User: The target is a pyridoxamine 5'-phosphate oxidase N-terminal domain-containing protein from Gammaproteobacteria.

Target sequence: MSRDENAAARVRAQEFCAAISTLTLATCNQDSPWAATVFFAADSKFNLYFVSDHRTQHGRDMAANEKVAATINPDCDNWNDVAGLQIRGTVSIVDGVERAKALALYFKKFPQIDALFARPEGEHEETIAARLKAANFYKLKPEMIRVIDNEKGFGYRQEFAP

Starting minibinder: MSDDEIAKAIIKAVLDLTERFDDNDDDIEEVLKKLRTLLRIAKKRLAEAEDEDASDATKRRLRRVVPIVEIFIALFEEELDNDDDDDDQ

Backbone model:
């Protein structure tokens, strides 16, 4: 893959991550796959941060098996409009400074979601603290990203390792 | 500068500080010092907006910024405590 093709693929991937609010997370435990939709925010290295409850099926799967996949793509009703990202990587729980980074990325991407982490008018202080303590932040660290974009030509596929 | 612009600038500053720490450009104590300065600014601006009887939207945006900065301070303070404990071993 040429340097120019790699750079173009990275730019397109950044555009998908900025424009699309959710990813579909694929998890697997003992050959039993699962899929779930989560809100996410991305950093410049394509780390994908999302919040989820550890008691969900995908939460339990991630605790047992860090290997995951994801897709980030809009709906479409035309084969020529098929576009998005296919991602393979590993997942971990983040805390400390990396959790602070994830929160900052969320507030930048989802201003309307910040009520979970802000002090709304009239809300009790320990409710905000309890929400912060209960929220698990996960990081999907991508090992490979495939860009699909049929508008650039039917079957257009570009891969890169972030 | 409008209060909405100030709120956005503070959030951007928090993100920039987090990135500088990730890049090893600033140590954790320097980051905390800057975060505490941002908190003072946010609290002062909120108090001014309340005294001026600013719009409900303006006051709400500033009320959101304060706990956001407080959360980041707590997270960086936790990281500082963990580093000190590990280094003592």
């Amino acid at each position: 893959m040429s340097r120019d093709e790699n750079a173009a693929a990275r730019v397109r991937a950044q555009e998908f991550c900025a424009a699309i609010s959710t990813l579909t997370l694929a998890t697997c435990n003992q050959d039993s796959p699962w899929a779930a939709t989560v809100f996410f925010a991305a950093d410049s290295k394509f780390n994908l941060y999302f919040v989820s409850d550890h008691r969900t099926q995908h939460g339990r799967d991630m605790a047992a098996n860090e290997k995951v996949a994801a897709t980030i793509n809009p709906d479409c009703d035309n084969w020529n409009d098929v576009a998005g990202l296919q991602i393979r990587g590993t997942v971990s729980i983040v805390d400390g400074v990396e959790r602070a980074k994830a929160l900052a990325l969320y507030f930048k991407k989802f201003p309307q979601i910040d009520a979970l982490f802000a002090r709304p008018e009239g809300e009790h202080e320990e409710t905000i603290a309890a929400r912060l303590k209960a929220a698990n932040f996960y990081k999907l660290k991508p090992e490979m990203i495939r860009v699909i974009d049929n508008e650039k030509g039917f079957g257009y596929r570009q891969e890169f390792a972030p | 500068m409008s209060d909405d612009e100030i709120a956005k600038a503070i959030i951007k500053a928090v993100l920039d500080l987090t990135e500088r720490f990730d890049d090893n450009d600033d140590d954790i104590e320097e980051v905390l010092k800057k975060l505490r300065t941002l908190l003072r600014i946010a609290k002062k601006r909120l108090a001014e907006a309340e005294d001026e009887d600013a719009s409900d939207a303006t006051k709400r945006r500033l009320r959101r910024v304060v706990p956001i900065v407080e959360i980041f301070i707590a997270l960086f303070e936790e990281e500082l405590d963990n580093d000190d404990d590990d280094d003592d071993q």

Advisor: Every structure here, and every verdict on whether binding rises, falls or holds, is computed rather than measured.

User: The binder's Phe76, in helix 3, rests against target Val97. What is the expected affinity change for Phe76 to Val?

Advisor: A decrease. The variant cannot be placed reliably on the target, perhaps because this interface still depends on the large ring's reach.

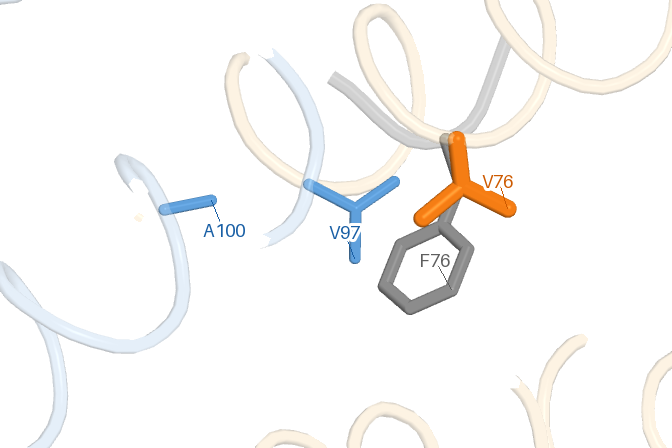
Phe76 to Val near target Val97 and Ala100, with the old side chain gray, the new one orange and target residues blue. The close-ups each come from a single predicted structure, whose polar contacts are dashed; the text goes by what most predictions agree on, which may be fewer bonds.

User: Binder Phe72 lies against target Ala100, Leu103 and Ala104. Does the Phe72 to Tyr variant bind more tightly than the running best?

Advisor: No, less tightly, by prediction, and its position is uncertain. Tyrosine's hydroxyl probably lacks a hydrogen-bond partner in this nonpolar patch.

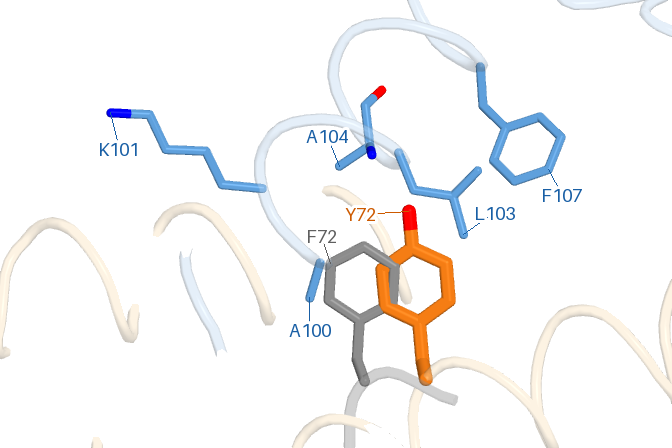
Phe72 to Tyr, with target Ala100, Lys101, Leu103, Ala104 and Phe107.

User: Binder Pro67, in helix 3, only grazes target Ala118. If we introduced Pro67 to Leu, should we expect improvement?

Advisor: Yes, improvement is expected, and this becomes the running best. Leucine meets target Ile128, and binder Glu78 gains a salt bridge with target Arg99. Leucine likely helps both by adding nonpolar contact and by restoring the helical backbone hydrogen bond that proline cannot donate.

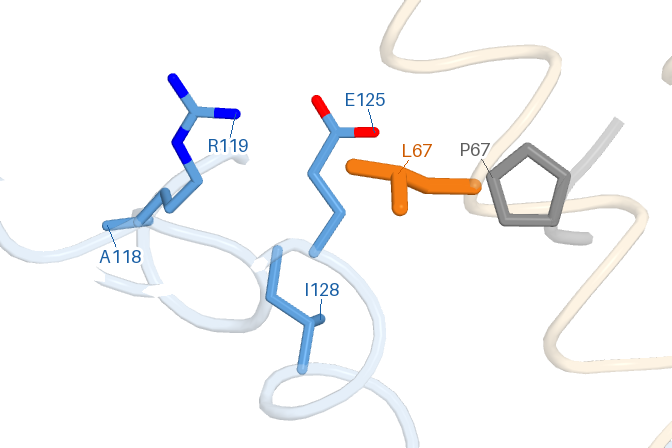
Pro67 to Leu, with target Ala118, Arg119, Glu125 and Ile128.

User: Binder Arg64 forms a salt bridge with target Asp114. Is the effect of Arg64 to Lys on affinity positive, negative or null?

Advisor: Strongly negative in the prediction, with no dependable binding arrangement. The charge is preserved, so arginine's longer reach and broader hydrogen bonding may matter in these surroundings.

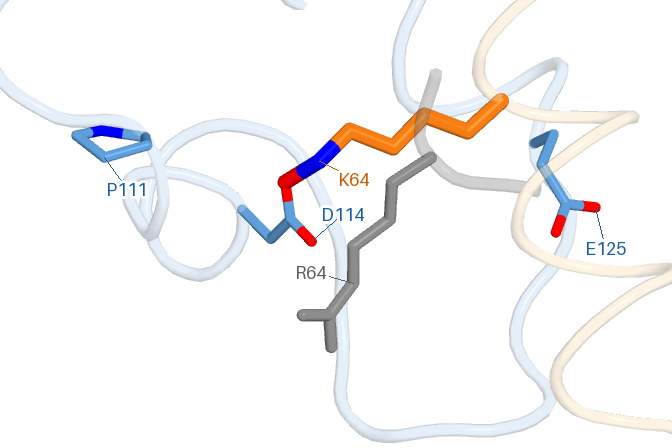
Arg64 to Lys, with target Pro111, Asp114 and Glu125.

User: Binder Leu75 touches target Arg99 and Ala100. Is it true that Leu75 to Ile would leave binding unaffected?

Advisor: Yes, predicted binding is essentially unaffected, and Leu75 stays. Isoleucine touches target Val97 and Ala100, apparently trading one contact for a comparable one.

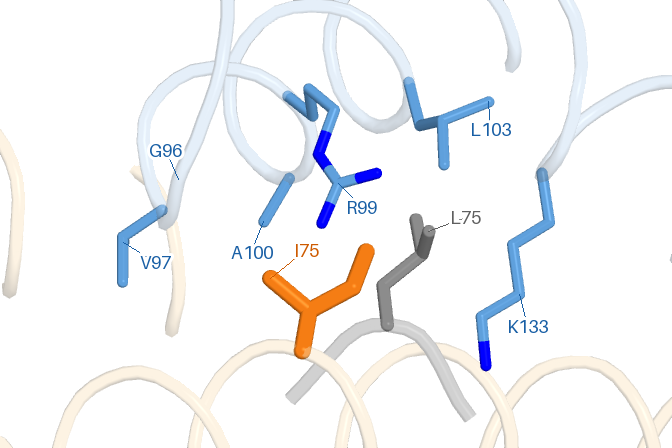
Leu75 to Ile, with target Gly96, Val97, Arg99, Ala100, Leu103 and Lys133.

User: Binder Ile68 touches target Phe107, Ile71 touches target Leu132, Glu78 pairs with target Arg99, and Glu79 meets target Val97. What affinity change is expected from combining Ile68 to Val, Ile71 to Phe, Glu78 to Arg and Glu79 to Tyr?

Advisor: A large predicted decrease, with no trustworthy placement. Arg78 would bring like charges together and Val68 would shorten a nonpolar contact, but no single replacement can be blamed.

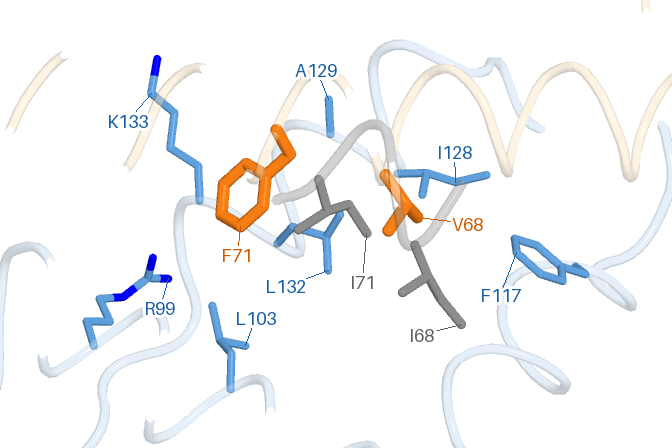
Ile71 to Phe and Ile68 to Val, with target residues including Leu103, Phe117 and Leu132.

User: In the running best, binder Phe72 touches target Phe107 as well as Ala100, Leu103 and Ala104. Does Phe72 to Tyr tighten binding here?

Advisor: No, it is predicted to bind far less tightly, again without a convincing fit. This patch seems to want a wholly nonpolar ring.

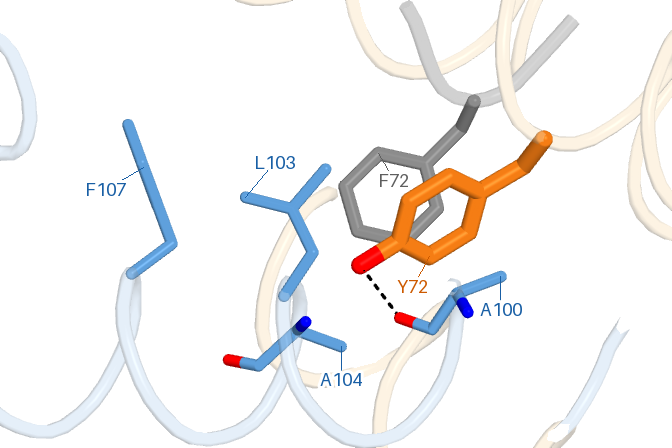
Phe72 to Tyr, with target Ala100, Leu103, Ala104 and Phe107.

User: Binder Leu15 touches target Ala104 and Lys108, Arg64 pairs with target Asp114, Leu67 meets target Ile128, and Phe76 covers target Val97 and Ala100. Should we expect improvement from Leu15 to Glu, Arg64 to Asn, Leu67 to Ala and Phe76 to Tyr together?

Advisor: No, expect a steep decline, with the binder's position left in doubt. Giving up a salt bridge while making nonpolar contacts smaller or more polar is a plausible cause, though the individual effects are unknown.

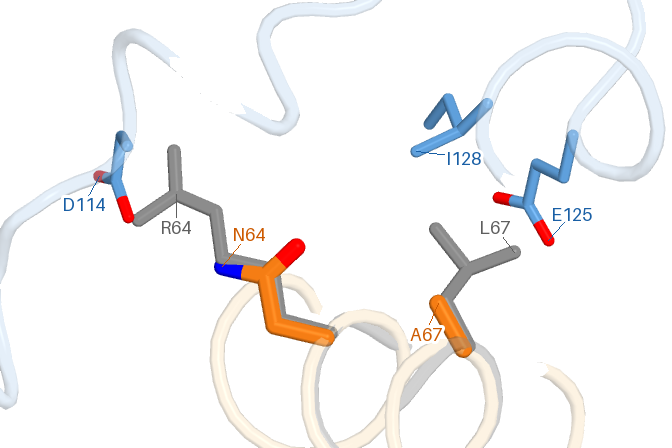
Arg64 to Asn and Leu67 to Ala, laid onto the earlier design's pose, with target Asp114, Glu125 and Ile128.

User: Binder Leu75 still lies against target Arg99 and Ala100. Is the effect of Leu75 to Phe positive, negative or null?

Advisor: Strongly positive, as modelled, giving a new running best. The ring keeps those contacts and reaches target Lys133 and Phe137, probably filling space that leucine and isoleucine leave open. The binder also shifts: its Leu15 meets target Phe107, its Arg64 meets target Phe117, and its Glu19 forms a salt bridge with target Lys108.

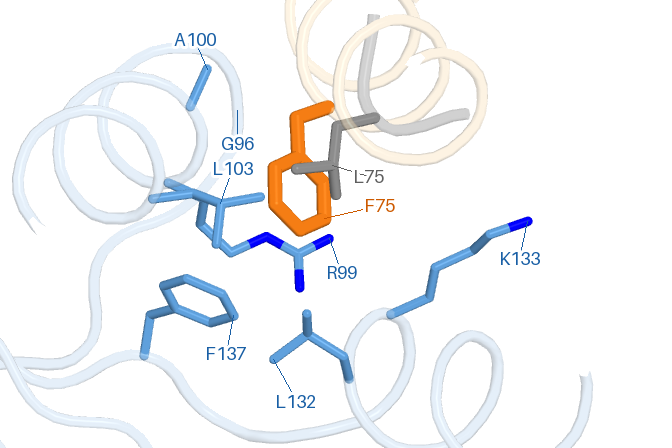
Leu75 to Phe, with target residues including Arg99, Ala100, Lys133 and Phe137.

User: With Phe75 in place, binder Phe76 touches target Val97 and Ala100. Is it true that Phe76 to Val would leave binding unaffected?

Advisor: Yes, essentially unaffected in the prediction, and Phe76 stays. Valine keeps the Val97 contact. In helix 1, binder Ile11 gains contacts while Leu15 and Thr18 lose some. Better anchoring by Phe75 may explain why a replacement that hurt the starting design is now tolerated.

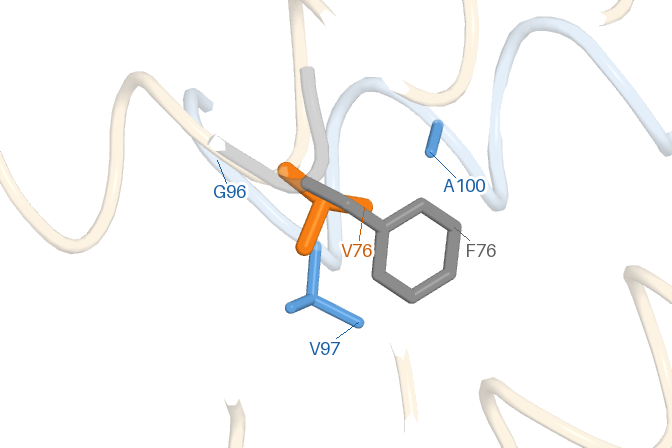
Phe76 to Val, with target Gly96, Val97 and Ala100.

User: What affinity change is expected for Phe76 to Thr, at that same spot against target Val97 and Ala100?

Advisor: A decrease. Threonine scarcely reaches either residue, and binder Thr18 and Leu67 lose contacts, although Phe21 and Phe75 gain some. Threonine is about the size of valine, so its polarity is the likelier problem.

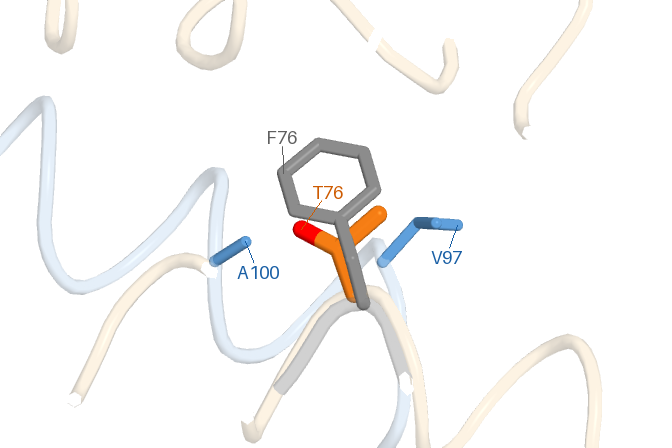
Phe76 to Thr, with target Val97 and Ala100.

User: Binder Glu78 hydrogen-bonds to the backbone of target Gly96 and pairs with target Arg99. Does the Glu78 to Thr variant bind more tightly than the running best?

Advisor: No, less tightly, according to the prediction. Threonine only brushes target Gly96, Val97 and Arg99, and binder Leu67 loses target Phe117. Both the length and the charge of glutamate appear useful here.

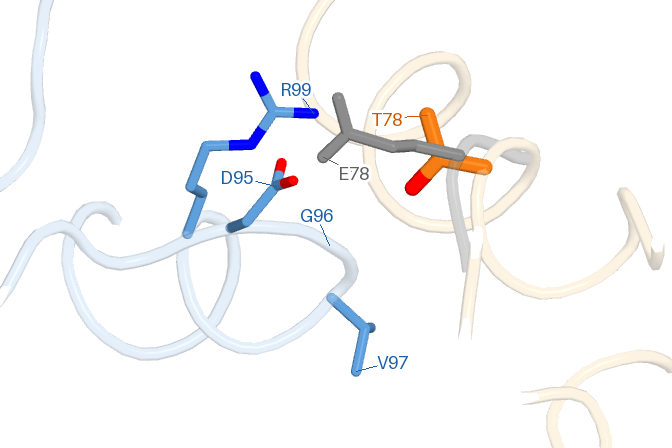
Glu78 to Thr, with target Asp95, Gly96, Val97 and Arg99.

User: Binder Glu19, in helix 1, has its salt bridge with target Lys108. If we introduced Glu19 to Leu, should the binder improve?

Advisor: Yes, improvement is expected, and Leu19 joins the running best. It nestles against target Ala104, Leu105 and Lys108. Binder Phe21 gains a backbone hydrogen bond to target Lys101, while binder Asp22 and Ile68 lose contacts. Covering nonpolar surface probably pays more than a salt bridge that competes with water.

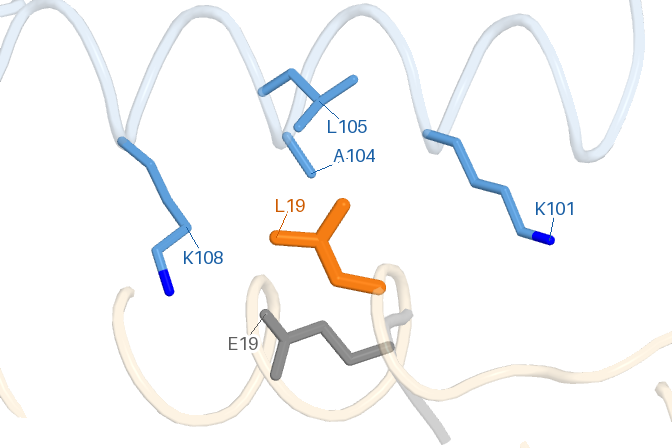
Glu19 to Leu, with target Lys101, Ala104, Leu105 and Lys108.

User: Binder Ala74 makes only glancing contact with target Lys133. Is the effect of Ala74 to Leu positive, negative or null?

Advisor: Null, as computed, so Ala74 remains. Leucine does settle against Lys133, but leaning on a flexible lysine may add little.

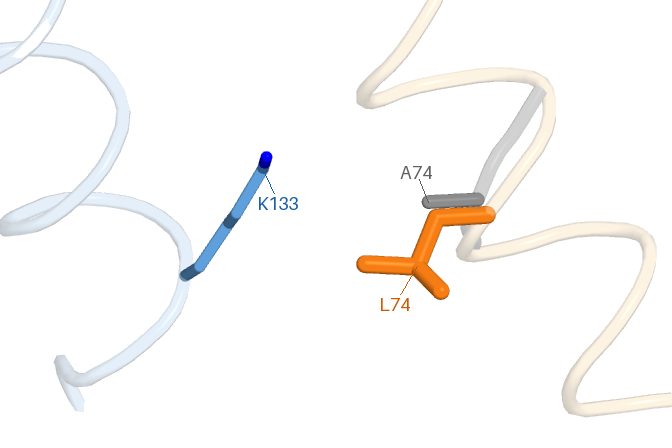
Ala74 to Leu, with target Lys133.

User: Binder Asp23, in a loop, just skims target Val97. Is it true that Asp23 to Val would leave binding unaffected?

Advisor: No, predicted binding drops. Valine gets no real hold on Val97 either, and the binder shifts, gaining contacts through its Ile11 and Val14 but losing some through Leu15 and Thr18. The local contacts do not explain the decline.

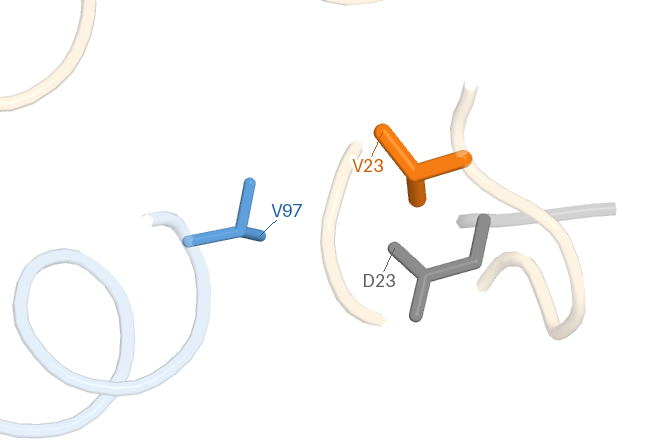
Asp23 to Val, with target Val97.

User: Binder Arg61 and Arg64 both pair with target Asp114, and Arg63 has no lasting contact. Binder Glu79 touches target Gly96 and Val97, hydrogen-bonds to Val97's backbone and sits near target Asp95. What affinity change is expected for Arg61 to Tyr, Arg63 to Tyr, Arg64 to Lys and Glu79 to Gln together?

Advisor: A predicted increase, and all are carried forward. Tyr61 lies against target Ile113 and Asp114, while Tyr63 touches target Glu125 and hydrogen-bonds to Glu126. Lys64 keeps the salt bridge and meets target Phe117 and Glu125. Gln79 keeps glutamate's contacts without the like charge beside Asp95. Elsewhere, binder Arg60 pairs with target Glu125, Ile68 regains target Ile113, and Leu19 loses target Lys108.

Broader contact and less repulsion may both contribute, but no replacement can take the credit alone. Lys64 by itself is strongly unfavorable in an earlier design, so its effect seems to depend on its surroundings.

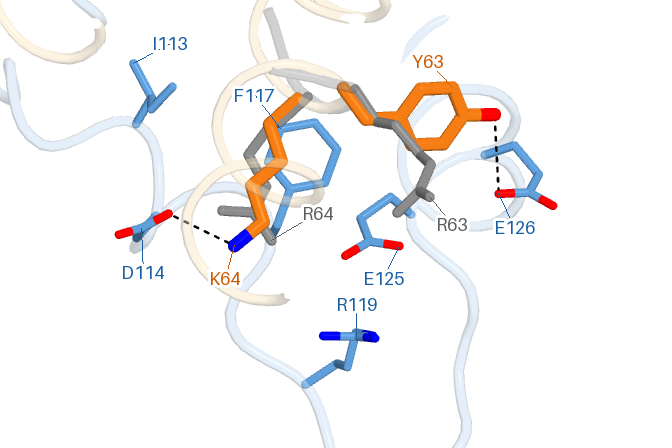
Arg64 to Lys and Arg63 to Tyr, with target Ile113, Asp114, Phe117, Arg119, Glu125 and Glu126.

User: Binder Leu46, in helix 2, has no persistent target contact. Does Leu46 to His bind more tightly than the running best?

Advisor: No, just as tightly by prediction, and Leu46 stays. Histidine also makes no lasting contact, which likely explains the indifference.

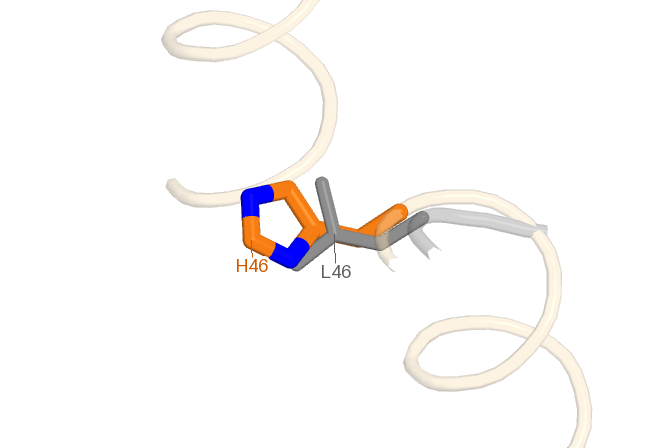
Leu46 to His, with no target residue close enough to be drawn.

User: Which design is best overall, and what does this target want?

Advisor: The best carries Leu19, Tyr61, Tyr63, Lys64, Leu67, Phe75 and Gln79. It has a confidently modelled interface and is predicted to bind far better than the start.

Final sequence: MSDDEIAKAIIKAVLDLTLRFDDNDDDIEEVLKKLRTLLRIAKKRLAEAEDEDASDATKRYLYKVVLIVEIFIAFFEEQLDNDDDDDDQ

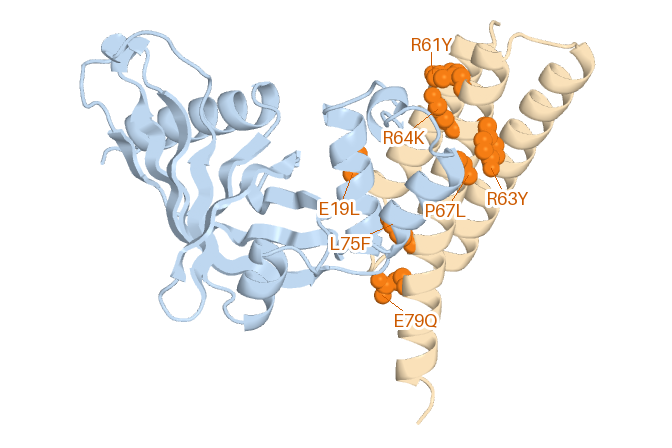
The final complex, with the target pale blue, the binder pale orange and side chains that differ from the start as orange spheres.

The predictions favor a nonpolar core on binder helix 3. Phe72 covers target Ala100, Leu103, Ala104 and Phe107, and Phe75 reaches toward target Phe137. Leu67, Ile68 and Ile71 extend the contact across target Phe117 and Ala129. Position 76 prefers a nonpolar side chain, which can be smaller once Phe75 is present. From helix 1, Leu15 and Leu19 cover the surface around target Ala104.

At the edges, the predictions favor glutamate at binder position 78 for target Arg99, and a positive charge at 64 for target Asp114. Lysine serves there in the design that also has Tyr61, Tyr63 and Gln79, a set supported only as a group.

They argue against proline at binder position 67, tyrosine at 72, threonine at 76 or 78, and valine at 23. Extra bulk at 74 brings no predicted gain.